# Point mutations in a minibinder against beta-hydroxyacyl-ACP dehydratase

Target, a beta-hydroxyacyl-ACP dehydratase sequence from Bacteroidales: MKLTNDMFTIARLDEARHAADIRLNADHLIYRAHFPGQPITPGVCIIKIILELAERFLTTPLRLQQVKNLKFIQPLSPVRHPEATVLFDHLDLTDGTVKLRGSVIHGEIVFTKFSLIARLDAIV

Starting minibinder, 64 residues: GKKVVLNKDFNDPELAEPLKKFAIEVVSDILHLPEPSIYYESDDLIVRIEDEGNKLVITFDLLN

The two are predicted to dock like this:
Amino acid sequence: MKLTNDMFTIARLDEARHAADIRLNADHLIYRAHFPGQPITPGVCIIKIILELAERFLTTPLRLQQVKNLKFIQPLSPVRHPEATVLFDHLDLTDGTVKLRGSVIHGEIVFTKFSLIARLDAIV
Amino acid sequence: GKKVVLNKDFNDPELAEPLKKFAIEVVSDILHLPEPSIYYESDDLIVRIEDEGNKLVITFDLLN
């Protein structure tokens, strides 16, 4: 399943900076439950968004192998902050392993900091 | 090791089961599992999904 074009849309991909501007879908069904009257993007969905954007930049499927660090600093609300940027400080592919380090931001606001290890499925 | 816990509270019983299924599918896709699962373990990562009624607790346990 994909969250792209379901929970969020990509407004811009910046290949040179490895940055993606996204717009959250405040009408997504998950926000009725998470949480009633206070929509907040679930942390598991933030991980999935990060992986989908990395897959877009690298044009290959990725599976999560390791969480080195993951910090949810401020709630990412589709109402208060419908637009956010996922910025990769590291998007490094070496021998079928991808280091994903970066942040989810809007202006000076930091919602999430992440450092993840993913793998290419095509590598045996 | 350290744990990253992702909580979801489901107060509407008509929405709870579809949304729990959605969350389980998201986790399974993150890990590229062949079908949805409530437990995953490798050398580097344990992921556990616990259904507590109106709350789904997703734990990413970081192995050192």

The site centers on the target's helical residues V44, C45, I47, K48 and L51. It is flanked by strands bearing L64, V67 and F72, by the N-terminal M1 and L3, and by the stretch from H28 to P36. The binder lays its helix across this largely nonpolar surface and adds contacts from its strands and loops.

All effects on binding described here come from predicted structures, not from experiments. Each variant carries one new mutation in the binder and is compared with the baseline, the best design up to that point.

## D9F

Binder D9, on the first strand, rests against target F35. Replacing it with phenylalanine is computed to be highly favorable, and the variant becomes the baseline.

The new ring only grazes target A33 and F35, and binder V26 loses contact with target V44, so the contacts do not explain the size of the gain. An aromatic group may suit these nonpolar neighbors better than a carboxylate, which is costly to shield from water.

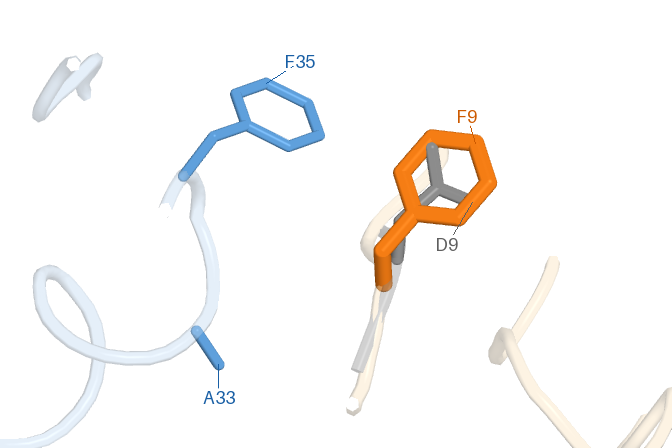
D9F beside target A33 and F35, with the old side chain in gray, the new one in orange and target residues in blue. Each close-up shows one of several predicted models, with close polar atoms joined by dashes; the text counts only contacts that most of the models share.

## I30F

Binder I30, on the helix, sits among target I47, K48, L51 and L64 and shares a backbone hydrogen bond with L64. With phenylalanine here, the modelled interface deteriorates sharply, and isoleucine stays.

The ring keeps the same partners, and the hydrogen bond persists. Elsewhere, binder V26 and V27 meet target V44, while binder L15 leaves target L29. These shifts suggest that the larger side chain fits only by reseating the helix.

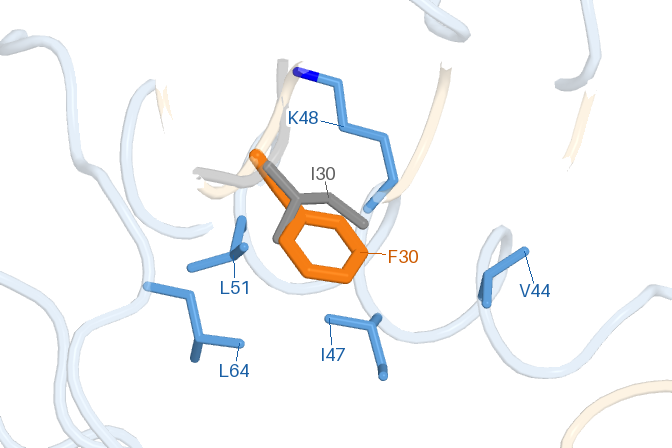
I30F among target V44, I47, K48, L51 and L64.

## N7Y

Binder N7, on the first strand, makes only glancing contact with target H34. Tyrosine is computed to be about neutral and is not carried forward. It lies against target F35, but this added contact apparently contributes little.

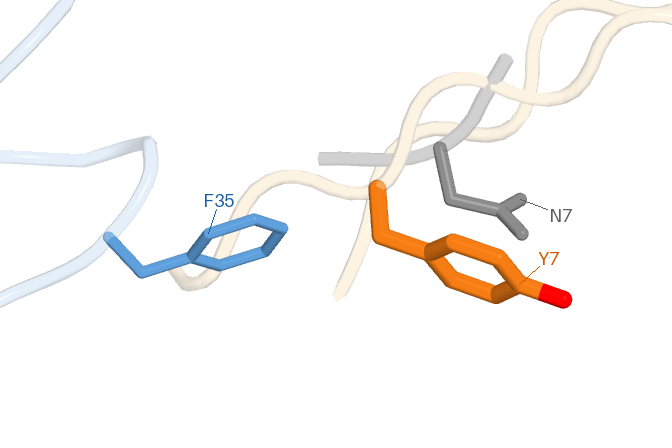
N7Y with target F35.

## I30V

This mutation removes one carbon from binder I30, the helix residue that contacts target I47, K48, L51 and L64. The variant is expected to be a much weaker binder, and the baseline stands.

The binder cannot be placed reliably on the target, so no new contacts can be assigned. Together with I30F, the result suggests a pocket closely matched to isoleucine, which valine underfills and phenylalanine crowds.

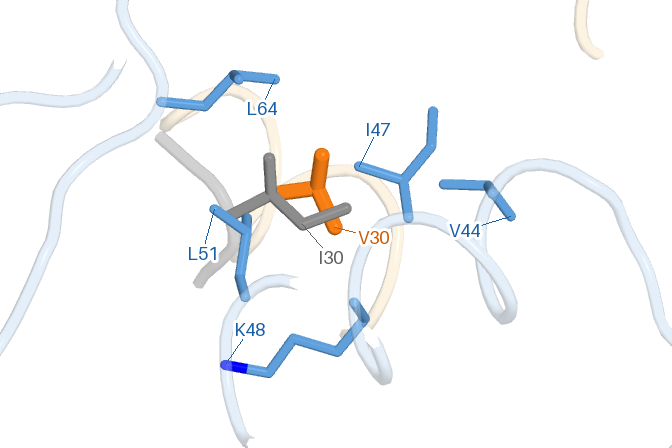
I30V with target V44, I47, K48, L51 and L64.

## F9V

Valine replaces binder F9, whose ring lightly touches target A33 and F35. The mutation is computed to be unfavorable and is dropped.

Binder V9 settles against target F35, and binder V26 regains target V44. Closer packing therefore does not track the outcome, and the size or aromatic character of residue 9 may matter more.

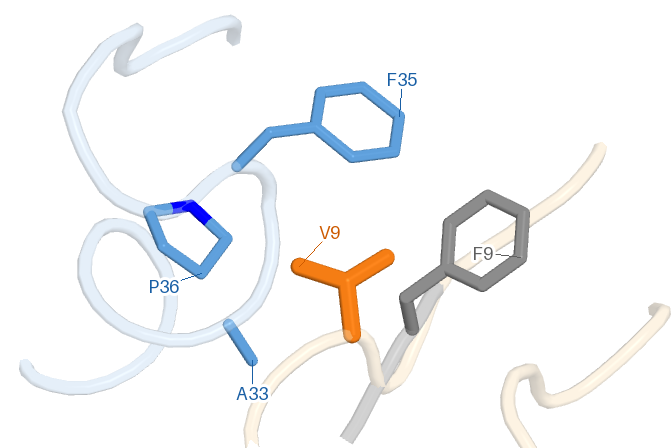
F9V near target A33, F35 and P36.

## F9E

Here the same binder F9, at the edge of target A33 and F35, becomes glutamate. The modelled interface deteriorates, so phenylalanine remains.

The glutamate contacts target F35. Binder V4, K8 and F22 pick up target L70, P42 and M7, respectively, while binder L15 loses target L29. Charge is probably unwelcome here, although the valine result indicates that being nonpolar is not enough to match phenylalanine.

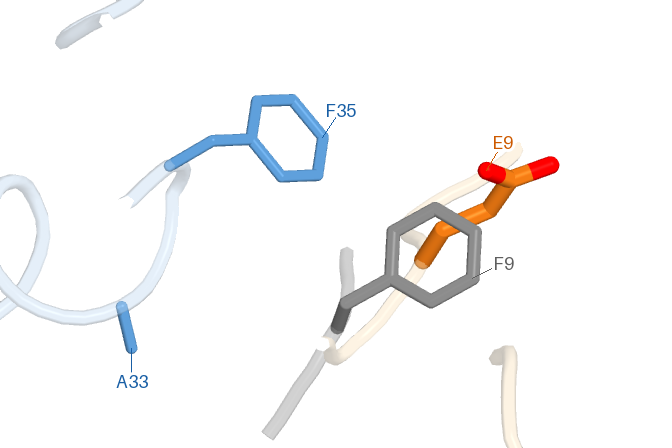
F9E beside target A33 and F35.

## L31A

Binder L31, at the end of the helix, only brushes target R63 and L64. Shortening it to alanine is computed to be strongly unfavorable, and leucine is kept.

Alanine brushes the same residues, but distant contacts change. Binder L15 loses target L29 and R32, and binder D44 loses target Q66, while binder V4, L19 and V26 gain partners. The leucine may support the binder's own fold and thereby position the helix.

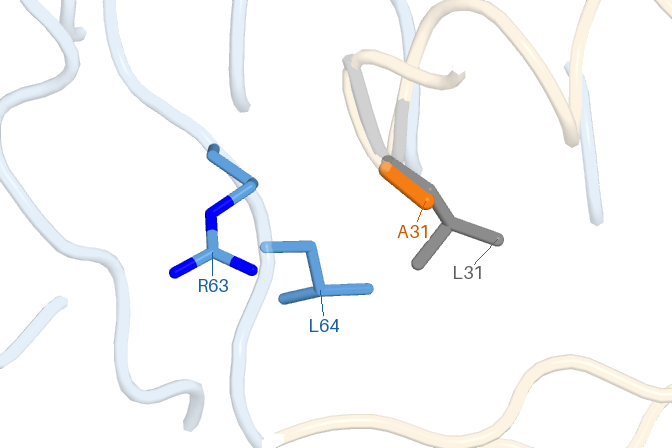
L31A next to target R63 and L64.

## K8V

In the baseline, binder K8 on the first strand makes marginal contact with target H34 and F35. The valine variant is expected to be a stronger binder and becomes the baseline, now carrying D9F and K8V.

Valine packs against target P42, and the following binder loop engages: N11 forms a backbone hydrogen bond with target A33 and touches target P36, while D12 meets target A33. Binder L15, L19 and F22 give up some packing. A short, beta-branched residue suits a strand, and it plausibly lets the loop approach more closely than lysine does.

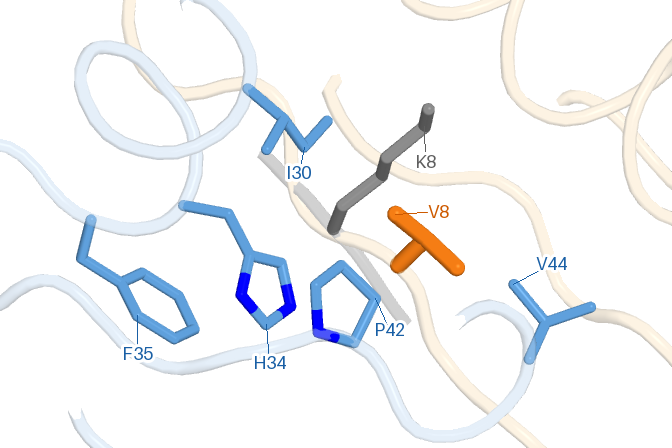
K8V with target I30, H34, F35, P42 and V44.

## N7E

Binder N7, still just within reach of target H34, is changed to glutamate. The modelled interface is about as good as before, and the baseline is retained.

Glutamate touches target H34 just as lightly, and binder F22 recovers contact with target I30. Since neither an aromatic nor an acidic residue makes much difference, position 7 appears permissive.

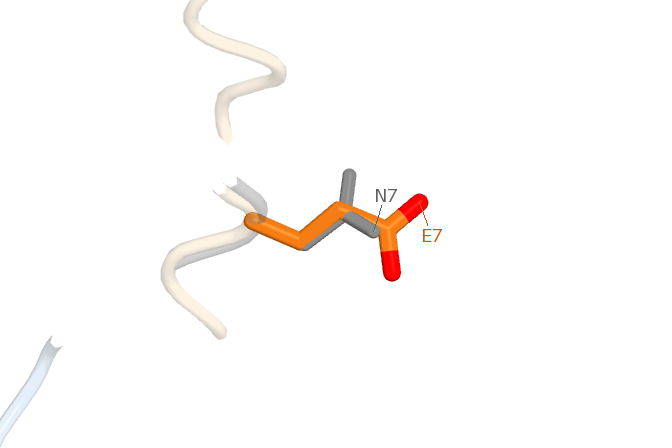
N7E, with no target residue close enough to be drawn.

## E25K

This mutation reverses the charge of binder E25, a helix residue lying against target M1. Predicted binding is essentially unchanged, and the mutation is not adopted.

Lysine also lies against target M1, which gains contact with binder V26 and loses packing with binder D29. The contact at position 25 probably relies on the aliphatic stem common to both side chains.

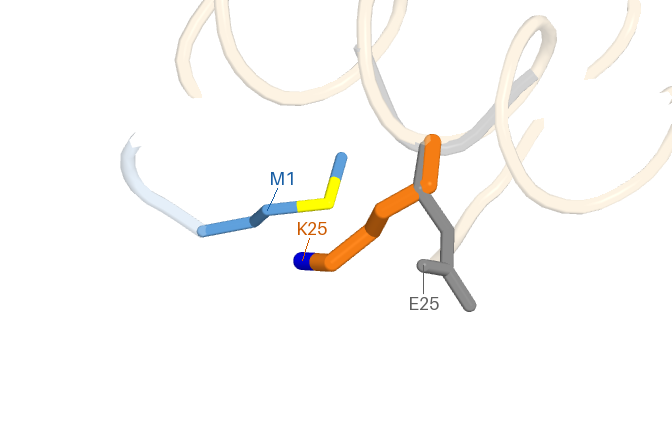
E25K beside target M1.

## F22R

Binder F22 projects from the helix toward target M1, L3, M7 and H28. Arginine in its place is computed to be unfavorable, leaving the baseline as it is.

Arginine keeps target M1 and forms a salt bridge with target D6, but loses the ring's other partners. Binder F10 gains target I30, and binder V26 loses target V44. The ion pair seemingly fails to repay the lost nonpolar packing.

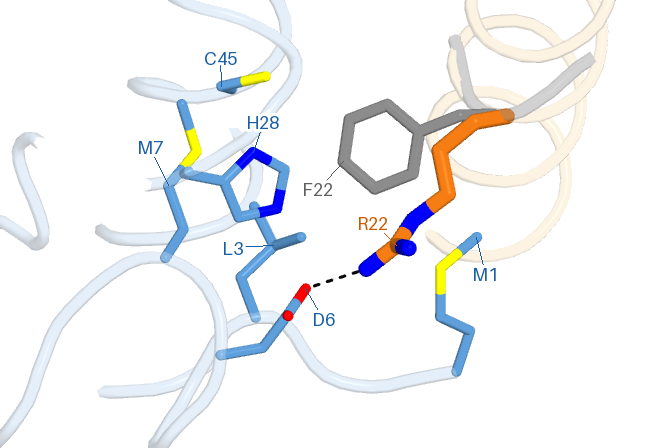
F22R among target M1, L3, D6, M7, H28 and C45.

## L15K

Binder L15, early in the helix, leans on target R32. With lysine substituted, the design is expected to be a weaker binder, so leucine stays.

Lysine finds no stable partner on the target. Binder D12 and D44 lose their packing with target A33 and Q66, although binder L19, F22 and V27 gain contacts. Leucine can lie along the stem of an arginine, whereas a positive charge is likely to be repelled by it.

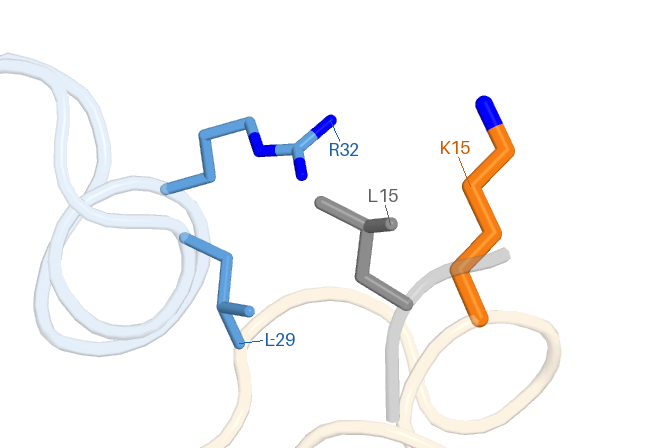
L15K near target L29 and R32.

## L6Y

Binder L6, on the first strand, contacts target V44 and F72. When it becomes tyrosine, the modelled interface deteriorates greatly, and the mutation is discarded.

Tyrosine additionally reaches target G43 and I47, and binder K2 and N7 form hydrogen bonds with target N69 and H34. However, contacts that arrived with K8V disappear: binder V8 leaves target P42, and binder N11 and D12 lose their hold on target A33. The longer, hydroxyl-bearing ring may displace the strand and its loop.

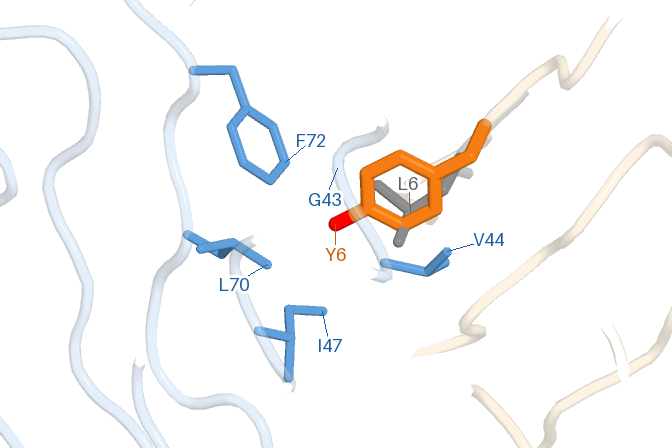
L6Y with target G43, V44, I47, L70 and F72.

## F22W

Tryptophan replaces binder F22, which contacts target M1, L3, M7 and H28. The modelled interface improves, and F22W joins D9F and K8V in the baseline.

The indole keeps target M1, L3 and H28 and exchanges M7 for target I30 and C45. Binder D12 forms a salt bridge with target R32, and binder F10 meets target I30. Binder V26 moves from target V44 to M1, and binder D44 loses packing with target Q66. Read alongside F22R, this suggests a broad pocket that rewards a large aromatic surface.

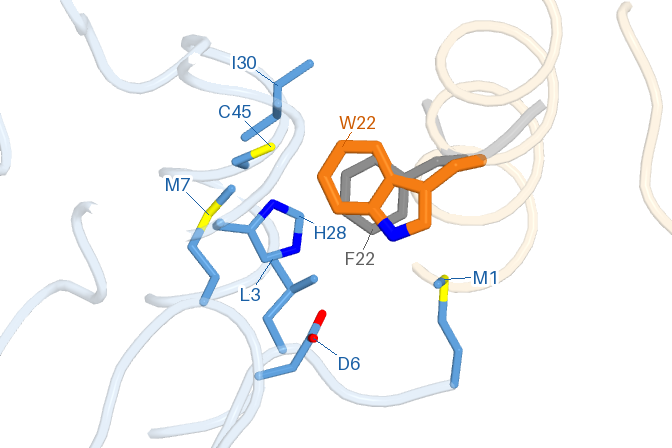
F22W among target M1, L3, D6, M7, H28, I30 and C45.

## L19W

Binder L19, about one helical turn from position 22, rests on target L29 and I30. Tryptophan here is expected to give a far weaker binder, and the baseline holds.

The ring retains both partners and adds target H28. Binder V4, V8 and D44 gain contacts, but binder F10 and D12 lose target I30 and A33. The added bulk probably intrudes on space that the binder loop needs.

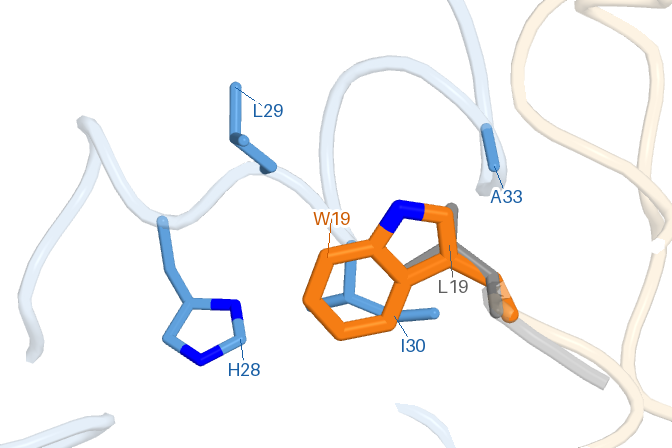
L19W beside target H28, L29, I30 and A33.

## I58W

Binder I58, on the fourth strand, touches target V44. Its mutation to tryptophan is computed to be unfavorable and is not kept.

Despite its size, tryptophan still contacts only target V44. New contacts elsewhere, including a hydrogen bond from binder K2 to the backbone of target K68, do not explain the decline. The compact isoleucine may simply fit the binder's sheet better.

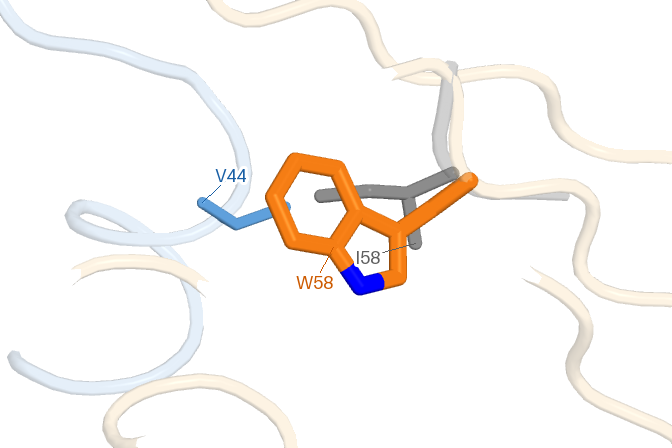
I58W next to target V44.

## D9F, K8V and F22W together

The best design overall carries these three mutations. Its interface is predicted with confidence, and it is expected to be a much stronger binder than the starting design.

Final sequence: GKKVVLNVFFNDPELAEPLKKWAIEVVSDILHLPEPSIYYESDDLIVRIEDEGNKLVITFDLLN

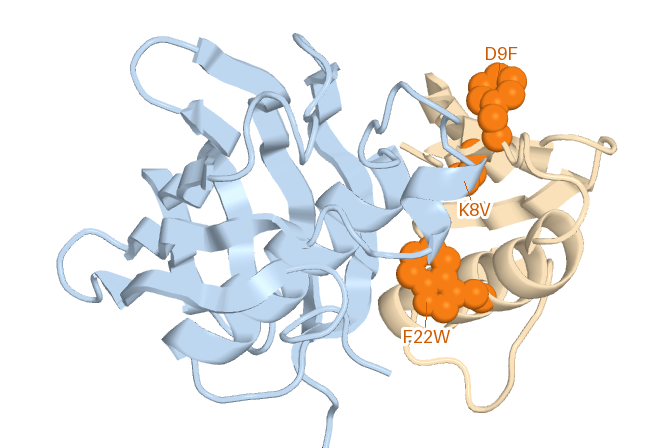
The final complex, with the target in pale blue, the binder in pale orange and the side chains from K8V, D9F and F22W as orange spheres.

## What the predictions favor

Against this target, the predictions favor nonpolar side chains of closely matched size. On the binder helix, that means tryptophan at 22 for the pocket around target L3, H28 and C45, isoleucine at 30 against target I47, L51 and L64, and leucines at 15, 19 and 31. On the strands, they favor leucine at 6, valine at 8, phenylalanine at 9 and isoleucine at 58. Positions 7 and 25 tolerate the substitutions tried.

Polar contacts border this core in the model, linking binder N11 to target A33, binder D12 to target R32, binder D29 to target M1 and K48, binder H32 to target L62 and D121, and binder D44 to target Q65 and Q66. No variant tests them individually.

The predictions argue against the charged residues tried at binder positions 8, 9, 15 and 22, against bulky aromatics at 6, 19, 30 and 58, and against shortening residues 9, 30 or 31, even when such changes add contacts elsewhere.